# Substitutions in a minibinder against pyridoxamine 5'-phosphate oxidase

A lone arginine sits among the aspartates, glutamates and leucines of one surface patch on pyridoxamine 5'-phosphate oxidase from Intrasporangiaceae. That patch is the target of a 68-residue minibinder, which faces it with two helices and the loop between them.

Target sequence: MTTIQSTGRSPAPVDHRGLDVLNLDDCLLRIASRPMGRVAFQDKGEVIVLPVNHVIDESTIAFRTRWDSTLAAAVNHESVTFQVDHYDPLQHTGWSVLVRGAADTVSDPAACARFEELLDVPWEGHPEETFWTAIRLQEVTGRELTSSRSECGCC

Starting binder: MTDAEILARFEEKGRQHARLVARSSDPEARDAFREAMAELEDRLRGMLQSPEDRAELDRIARKYGVDV

Predicted structure:
């Protein structure tokens, strides 16, 4: 059992990227606020990034994965990176949440039913063509872009 | 998809929202999720068949702070 603590979270470093660091609960809330994120994984030495329609149940991130996709080949074998962001072009502000974790097939029917219920609308495709993937969180980091931090690098 | 199923789905999202919001200290994260829930409410309202179920959707939204 692992409490989600970012072991890589740093204090405000000297070479600031102009980003505020978000705590875990704020990261989870921002992930929940977007209907689509991206999963990054390796396939034969290359980094692949694919969009997914994710749900979040407490601290579990889940999405349907087609069994015939390159992503399916990474599930159960590799850690993956999941990412969600938002950018306001008028204010030049935004945020990004990055998650690292193990991606595993979900076989518990009760968990699958809960994830299905969290989708905005019911899955309309053929369920037999997909399976639920869940990411067990190993590290979560969130960054926020603000105009004042971008301009001067201060908090 | 029945009205009852639509309402149950929206309430589950509202419940999740309330749990995450209670733990968050970031107003912008709270606003982002509230806006997402408000957009979902708008779409689901158009799918509901009866005025009673539309009123129930509004009640759920208020219960979980989506409309405020």

Every structure and every verdict on binding here comes from computation, not measurement. Each mutant is built on the current lead, the best design so far, and compared with it.

## R23N/D26N

R23N/D26N leaves the modelled interaction about as strong as before. On binder helix 1, Asn23 still touches target Asp25 but loses arginine's salt bridge. In the loop, Asn26 escapes repulsion from target Asp26 and Glu144 and hydrogen-bonds to the latter, while giving up a salt bridge to target Arg30. Gains and losses may cancel.

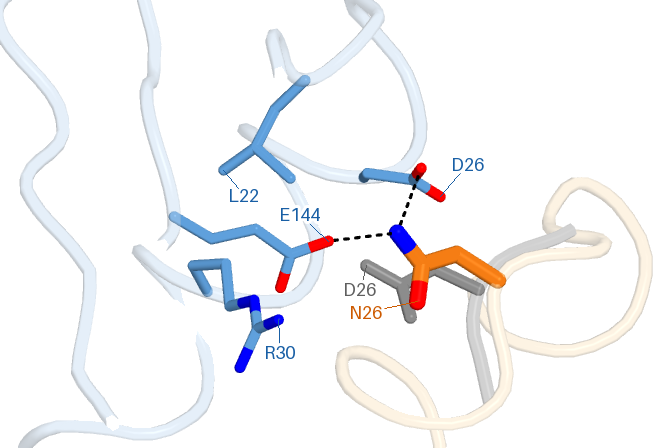
Binder D26N near target Asp26, Arg30 and Glu144, with the old side chain gray, the new one orange and target residues blue. Only one of the repeated predictions is pictured each time, with dashes for its possible hydrogen bonds; the discussion ignores those that don't recur across predictions.

## A29F

With A29F, the modelled interface deteriorates sharply. Binder Ala29, on helix 2, rests against target Leu29 and Arg30. The mutant has no reliable pose, but a phenyl ring is plausibly too bulky here.

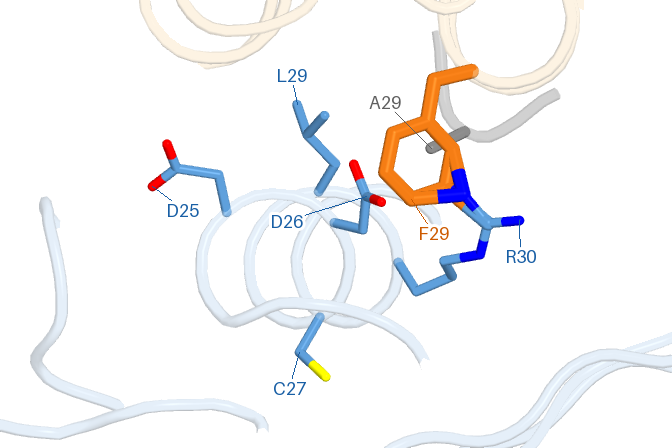
Binder A29F beside target Asp26, Leu29 and Arg30.

## Q16F/S25N

The predicted effect of Q16F/S25N is negative. In the current lead, Gln16 on helix 1 grazes target Ile56 and Asp57, and the backbone of loop residue Ser25 hydrogen-bonds to target Asp26. The mutant's placement is uncertain, so its contacts offer no explanation.

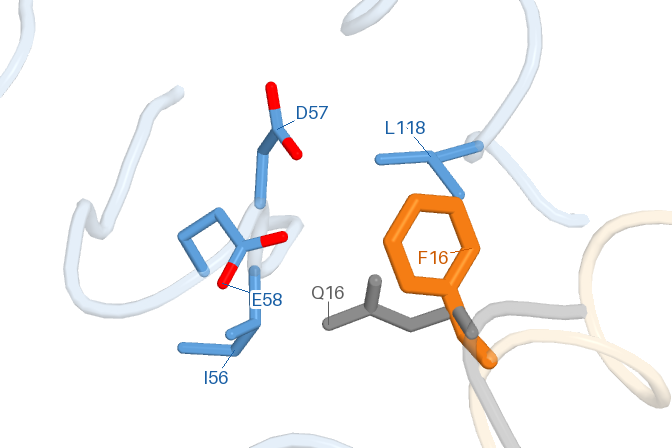
Binder Q16F with target Ile56, Asp57 and Leu118.

## S25Y/L40Y

S25Y/L40Y makes the modelled interaction much weaker. Tyrosines replace the binder's small Ser25, next to target Asp26, and its helix 2 Leu40, which lies against target Asp120. Either ring might crowd the interface, though there is no trustworthy pose to check.

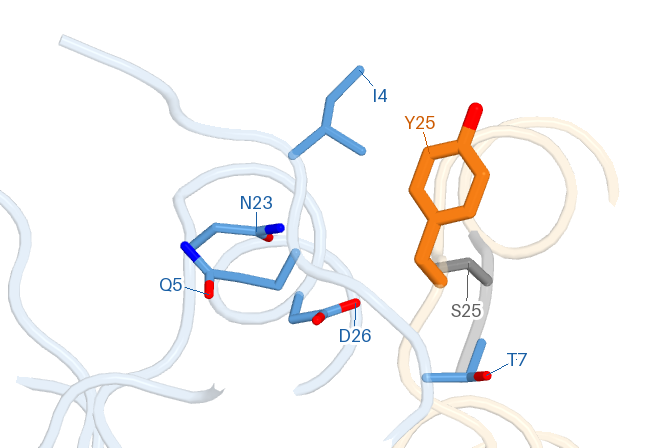
Binder S25Y near target Asn23 and Asp26.

## R9F/L20H

R9F/L20H has a strongly negative predicted effect. On helix 1 of the current lead, Arg9 hydrogen-bonds to the target backbone at Glu116 and Leu119, while Leu20 nestles against target Leu28 and Leu29. Phenylalanine's side chain cannot make those bonds, and histidine is a more polar neighbour for leucines. Either could explain why the mutant finds no dependable placement.

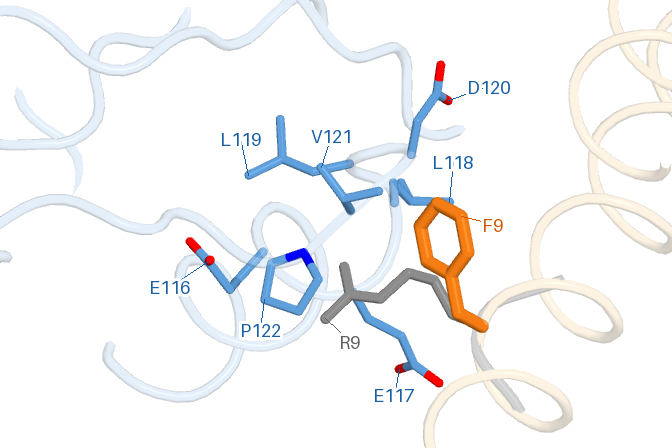
Binder R9F, overlaid on the current lead's pose, with target Glu116 through Pro122.

## Q16Y/R23L

The modelled interface deteriorates badly under Q16Y/R23L. Leucine cannot keep binder Arg23's salt bridge to target Asp25, and tyrosine adds bulk near target Ile56. The pose is unresolved. Since R23N/D26N loses the same bridge at no net cost, that loss may not be the whole story.

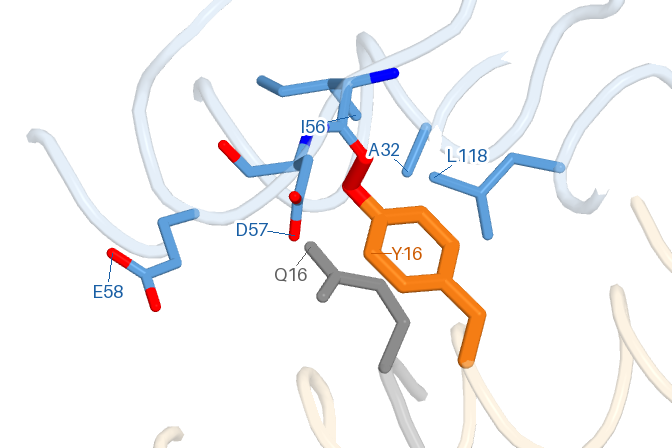
Binder Q16Y beside target Ile56, Asp57 and Leu118.

## F33A

F33A improves the modelled interface and becomes the current lead. Phe33 on binder helix 2 touches target Leu29, Ala32 and Ser33, whereas alanine reaches only Leu29. Elsewhere, binder Ser25 gains a hydrogen bond to target Asn23, and binder Ala29 leaves target Leu29. Removing the ring may let the helices settle more comfortably, although the contacts alone do not show this.

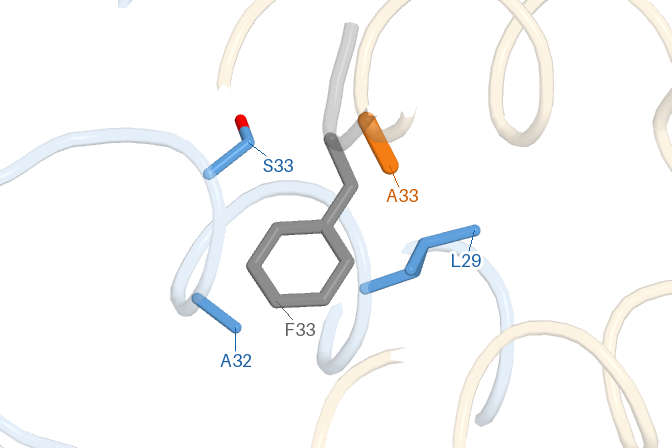
Binder F33A facing target Leu29, Ala32 and Ser33.

## R9H/R43H

The modelled interaction gets weaker with R9H/R43H. Binder His9 loses arginine's salt bridge to target Glu116 but hydrogen-bonds to target Asp120 and the Glu117 backbone. On helix 2, binder Arg43 pairs with target Asp120, while His43 makes no lasting contact. Binder Met1 and the loop also shed contacts, and the pair alone cannot tell us which substitution is responsible.

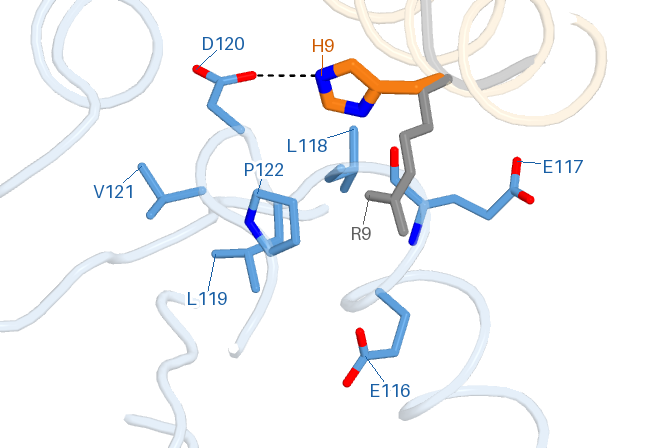
Binder R9H along target Glu116 through Pro122.

## A32E

The predicted effect of A32E is strongly positive, and it joins F33A in the current lead. Binder Ala32, on helix 2, hardly reaches target Arg30. Glutamate spans the gap, forming a salt bridge with that arginine and a hydrogen bond with target Trp95. A carboxylate probably suits this corner because both partners are hydrogen-bond donors and one is positively charged.

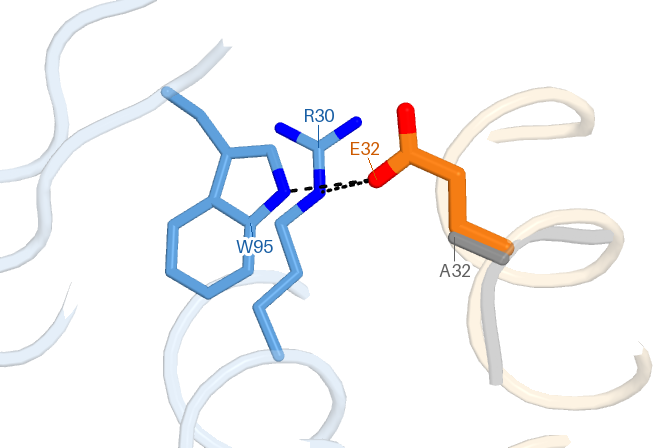
Binder A32E with target Arg30 and Trp95.

## L20Y/R23L

L20Y/R23L greatly weakens the modelled interaction. It puts a larger, polar-tipped ring where binder Leu20 meets target Leu28 and Leu29, and removes the charge that pairs with target Asp25. Without a credible pose, crowding and lost attraction both remain possible causes.

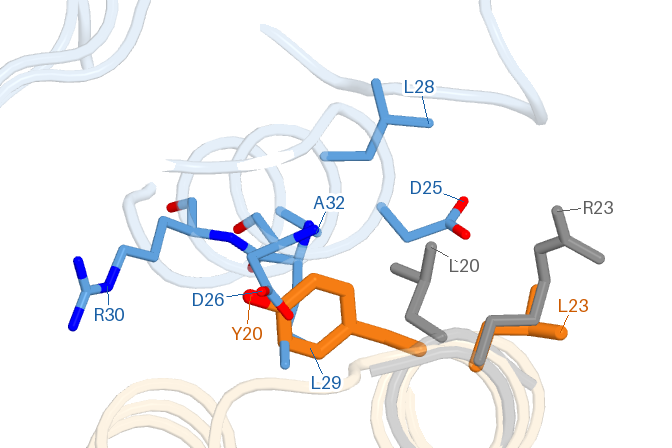
Binder L20Y/R23L, overlaid on the current lead's pose, near target Asp25, Leu28 and Leu29.

## E12A/D26H

With E12A/D26H the modelled interaction gets stronger, and both substitutions are carried forward. On helix 1, binder Ala12 keeps touching target Glu117 without glutamate's like charge. Binder His26 replaces an acid close to target Asp26 and Glu144, leaning on the first and hydrogen-bonding to the second. Relief of repulsion at either or both positions probably outweighs the loss of binder Ser25's backbone bond to target Asp26.

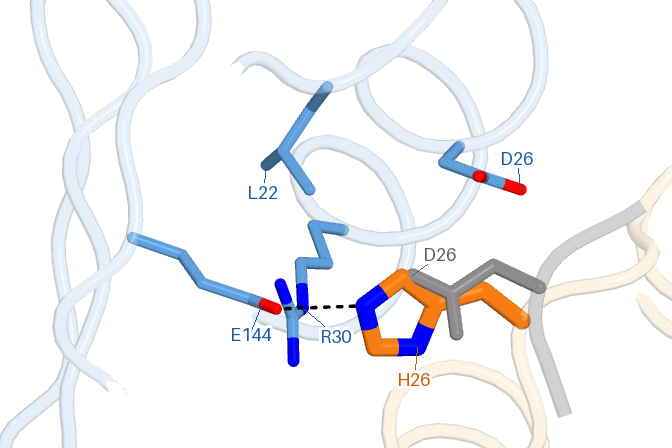
Binder D26H among target Asp26, Arg30 and Glu144.

## K13N

K13N is neutral in its predicted effect and is not kept. Lys13 on binder helix 1 forms a salt bridge with target Asp120. Asparagine instead hydrogen-bonds to the target backbone at Glu117 and Leu118, apparently an even trade.

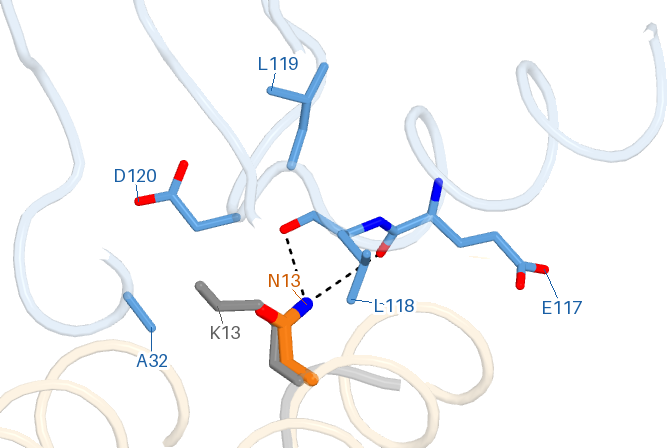
Binder K13N near target Glu117, Leu118 and Asp120.

## A29I

The modelled interface holds steady with A29I, so the current lead stays. Binder Ala29 touches only target Arg30. Isoleucine adds target Asp26 and Leu29, but binder His26 loses its hydrogen bond to target Glu144, which may offset the extra packing.

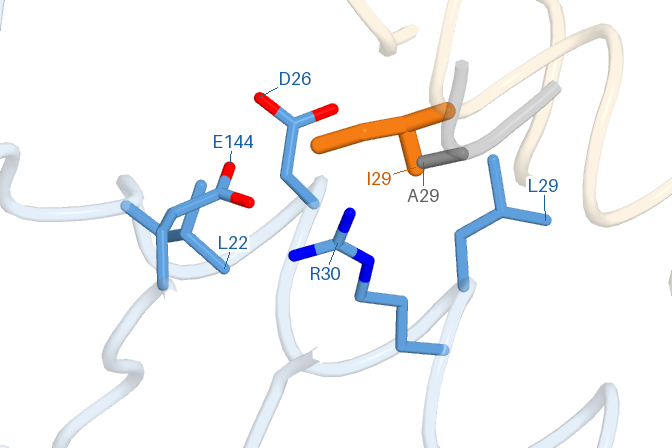
Binder A29I with target Asp26, Leu29, Arg30 and Glu144.

## R9L/R23Y

Under R9L/R23Y, the modelled interaction becomes far weaker. The two binder arginines form salt bridges with target Glu116 and Asp25, respectively, and neither replacement is charged. The mutant cannot be placed with confidence, perhaps because helix 1 loses two widely spaced anchors at once.

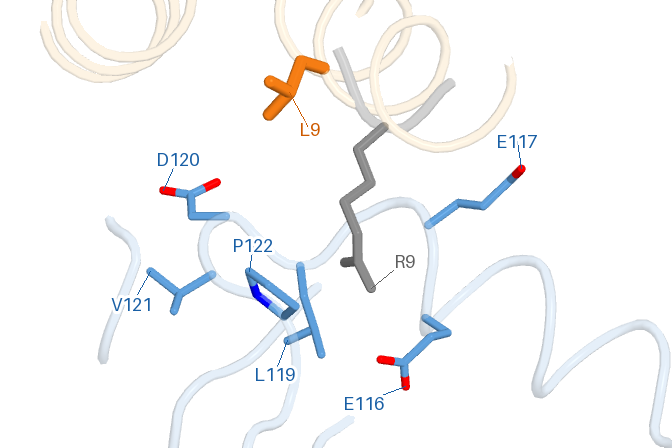
Binder R9L, overlaid on the current lead's pose, near target Glu116, Leu119 and Pro122.

## R9H

On its own, R9H makes little predicted difference and is not adopted. Binder His9 gives up the salt bridge to target Glu116 but hydrogen-bonds to the target backbone at Glu117 and Leu119, while binder Leu40 parts from target Asp120. Backbone bonding may matter more here than charge. This also casts suspicion on R43H in the earlier pair, though the current lead has changed since then.

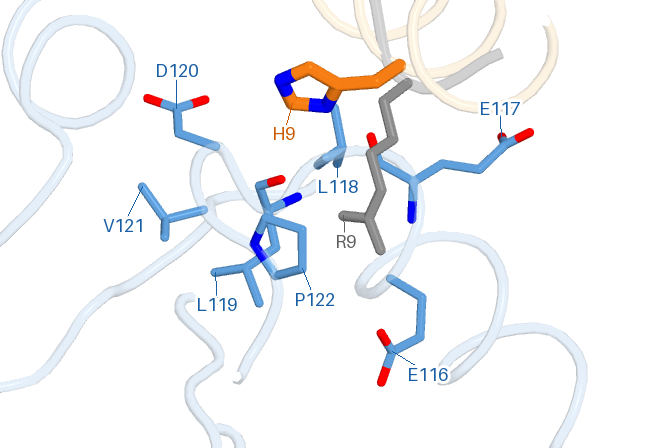
Binder R9H beside target Glu116, Glu117, Leu119 and Asp120.

## H26D/A29M

H26D/A29M has a negative predicted effect. Aspartate in the binder loop forfeits the hydrogen bond to target Glu144 and restores a like charge beside target Asp26. Binder Met29 touches the same residues as isoleucine does. Meanwhile, binder Glu32 loses its salt bridge to target Arg30, and binder Gln16 leaves target Leu118. Repulsion, crowding or both could be at work.

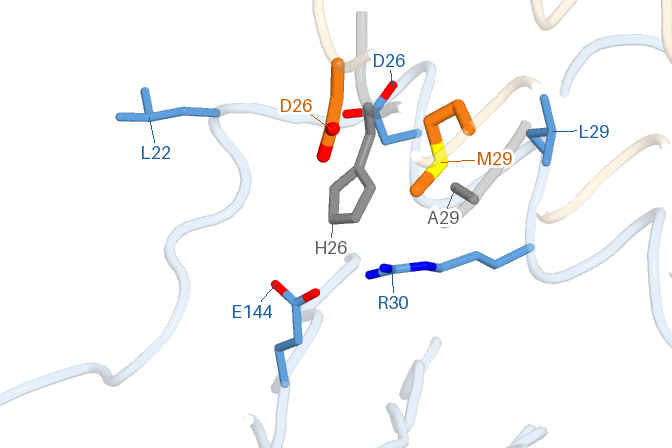
Binder H26D/A29M with target Asp26, Leu29, Arg30 and Glu144.

## The final design: E12A/D26H/A32E/F33A

The best design of the series carries E12A/D26H/A32E/F33A. Its interface is confidently predicted, and its modelled interaction is far stronger than that of the start.

Final binder: MTDAEILARFEAKGRQHARLVARSSHPEARDEAREAMAELEDRLRGMLQSPEDRAELDRIARKYGVDV

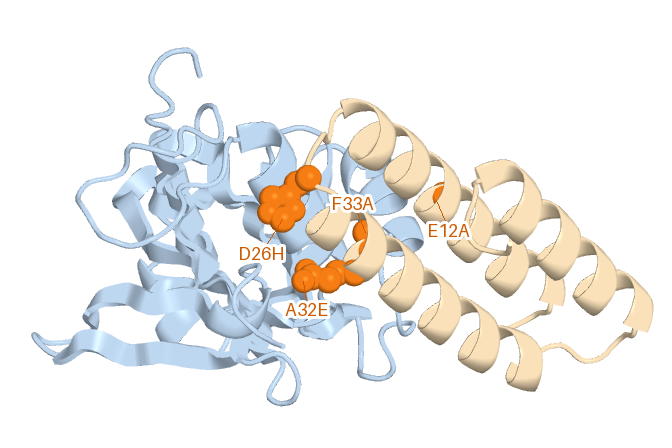
The final complex, with the target pale blue, the binder pale orange and the side chains that differ from the start as orange spheres.

## What this target wants

The predictions favor matching charge locally. On the binder, Glu32 meets target Arg30 and Trp95, while Arg9, Lys13 and Arg23 pair with target Glu116, Asp120 and Asp25, respectively. Histidine at binder position 9 or asparagine at 13 does about as well, each hydrogen-bonding to the target backbone. Acids at binder positions 12 and 26 face like charges, and the combination of Ala12 and His26 fares better.

Around target Leu28 and Leu29, the models favor compact hydrophobic side chains on the binder: leucine at 20, alanine at 33, and alanine or isoleucine at 29. They disfavor phenylalanine at 29 or 33. Aromatic rings at binder positions 16, 20, 25 and 40, and hydrophobic replacements for Arg9 or Arg23, also look worth avoiding, though that evidence comes only from double mutants.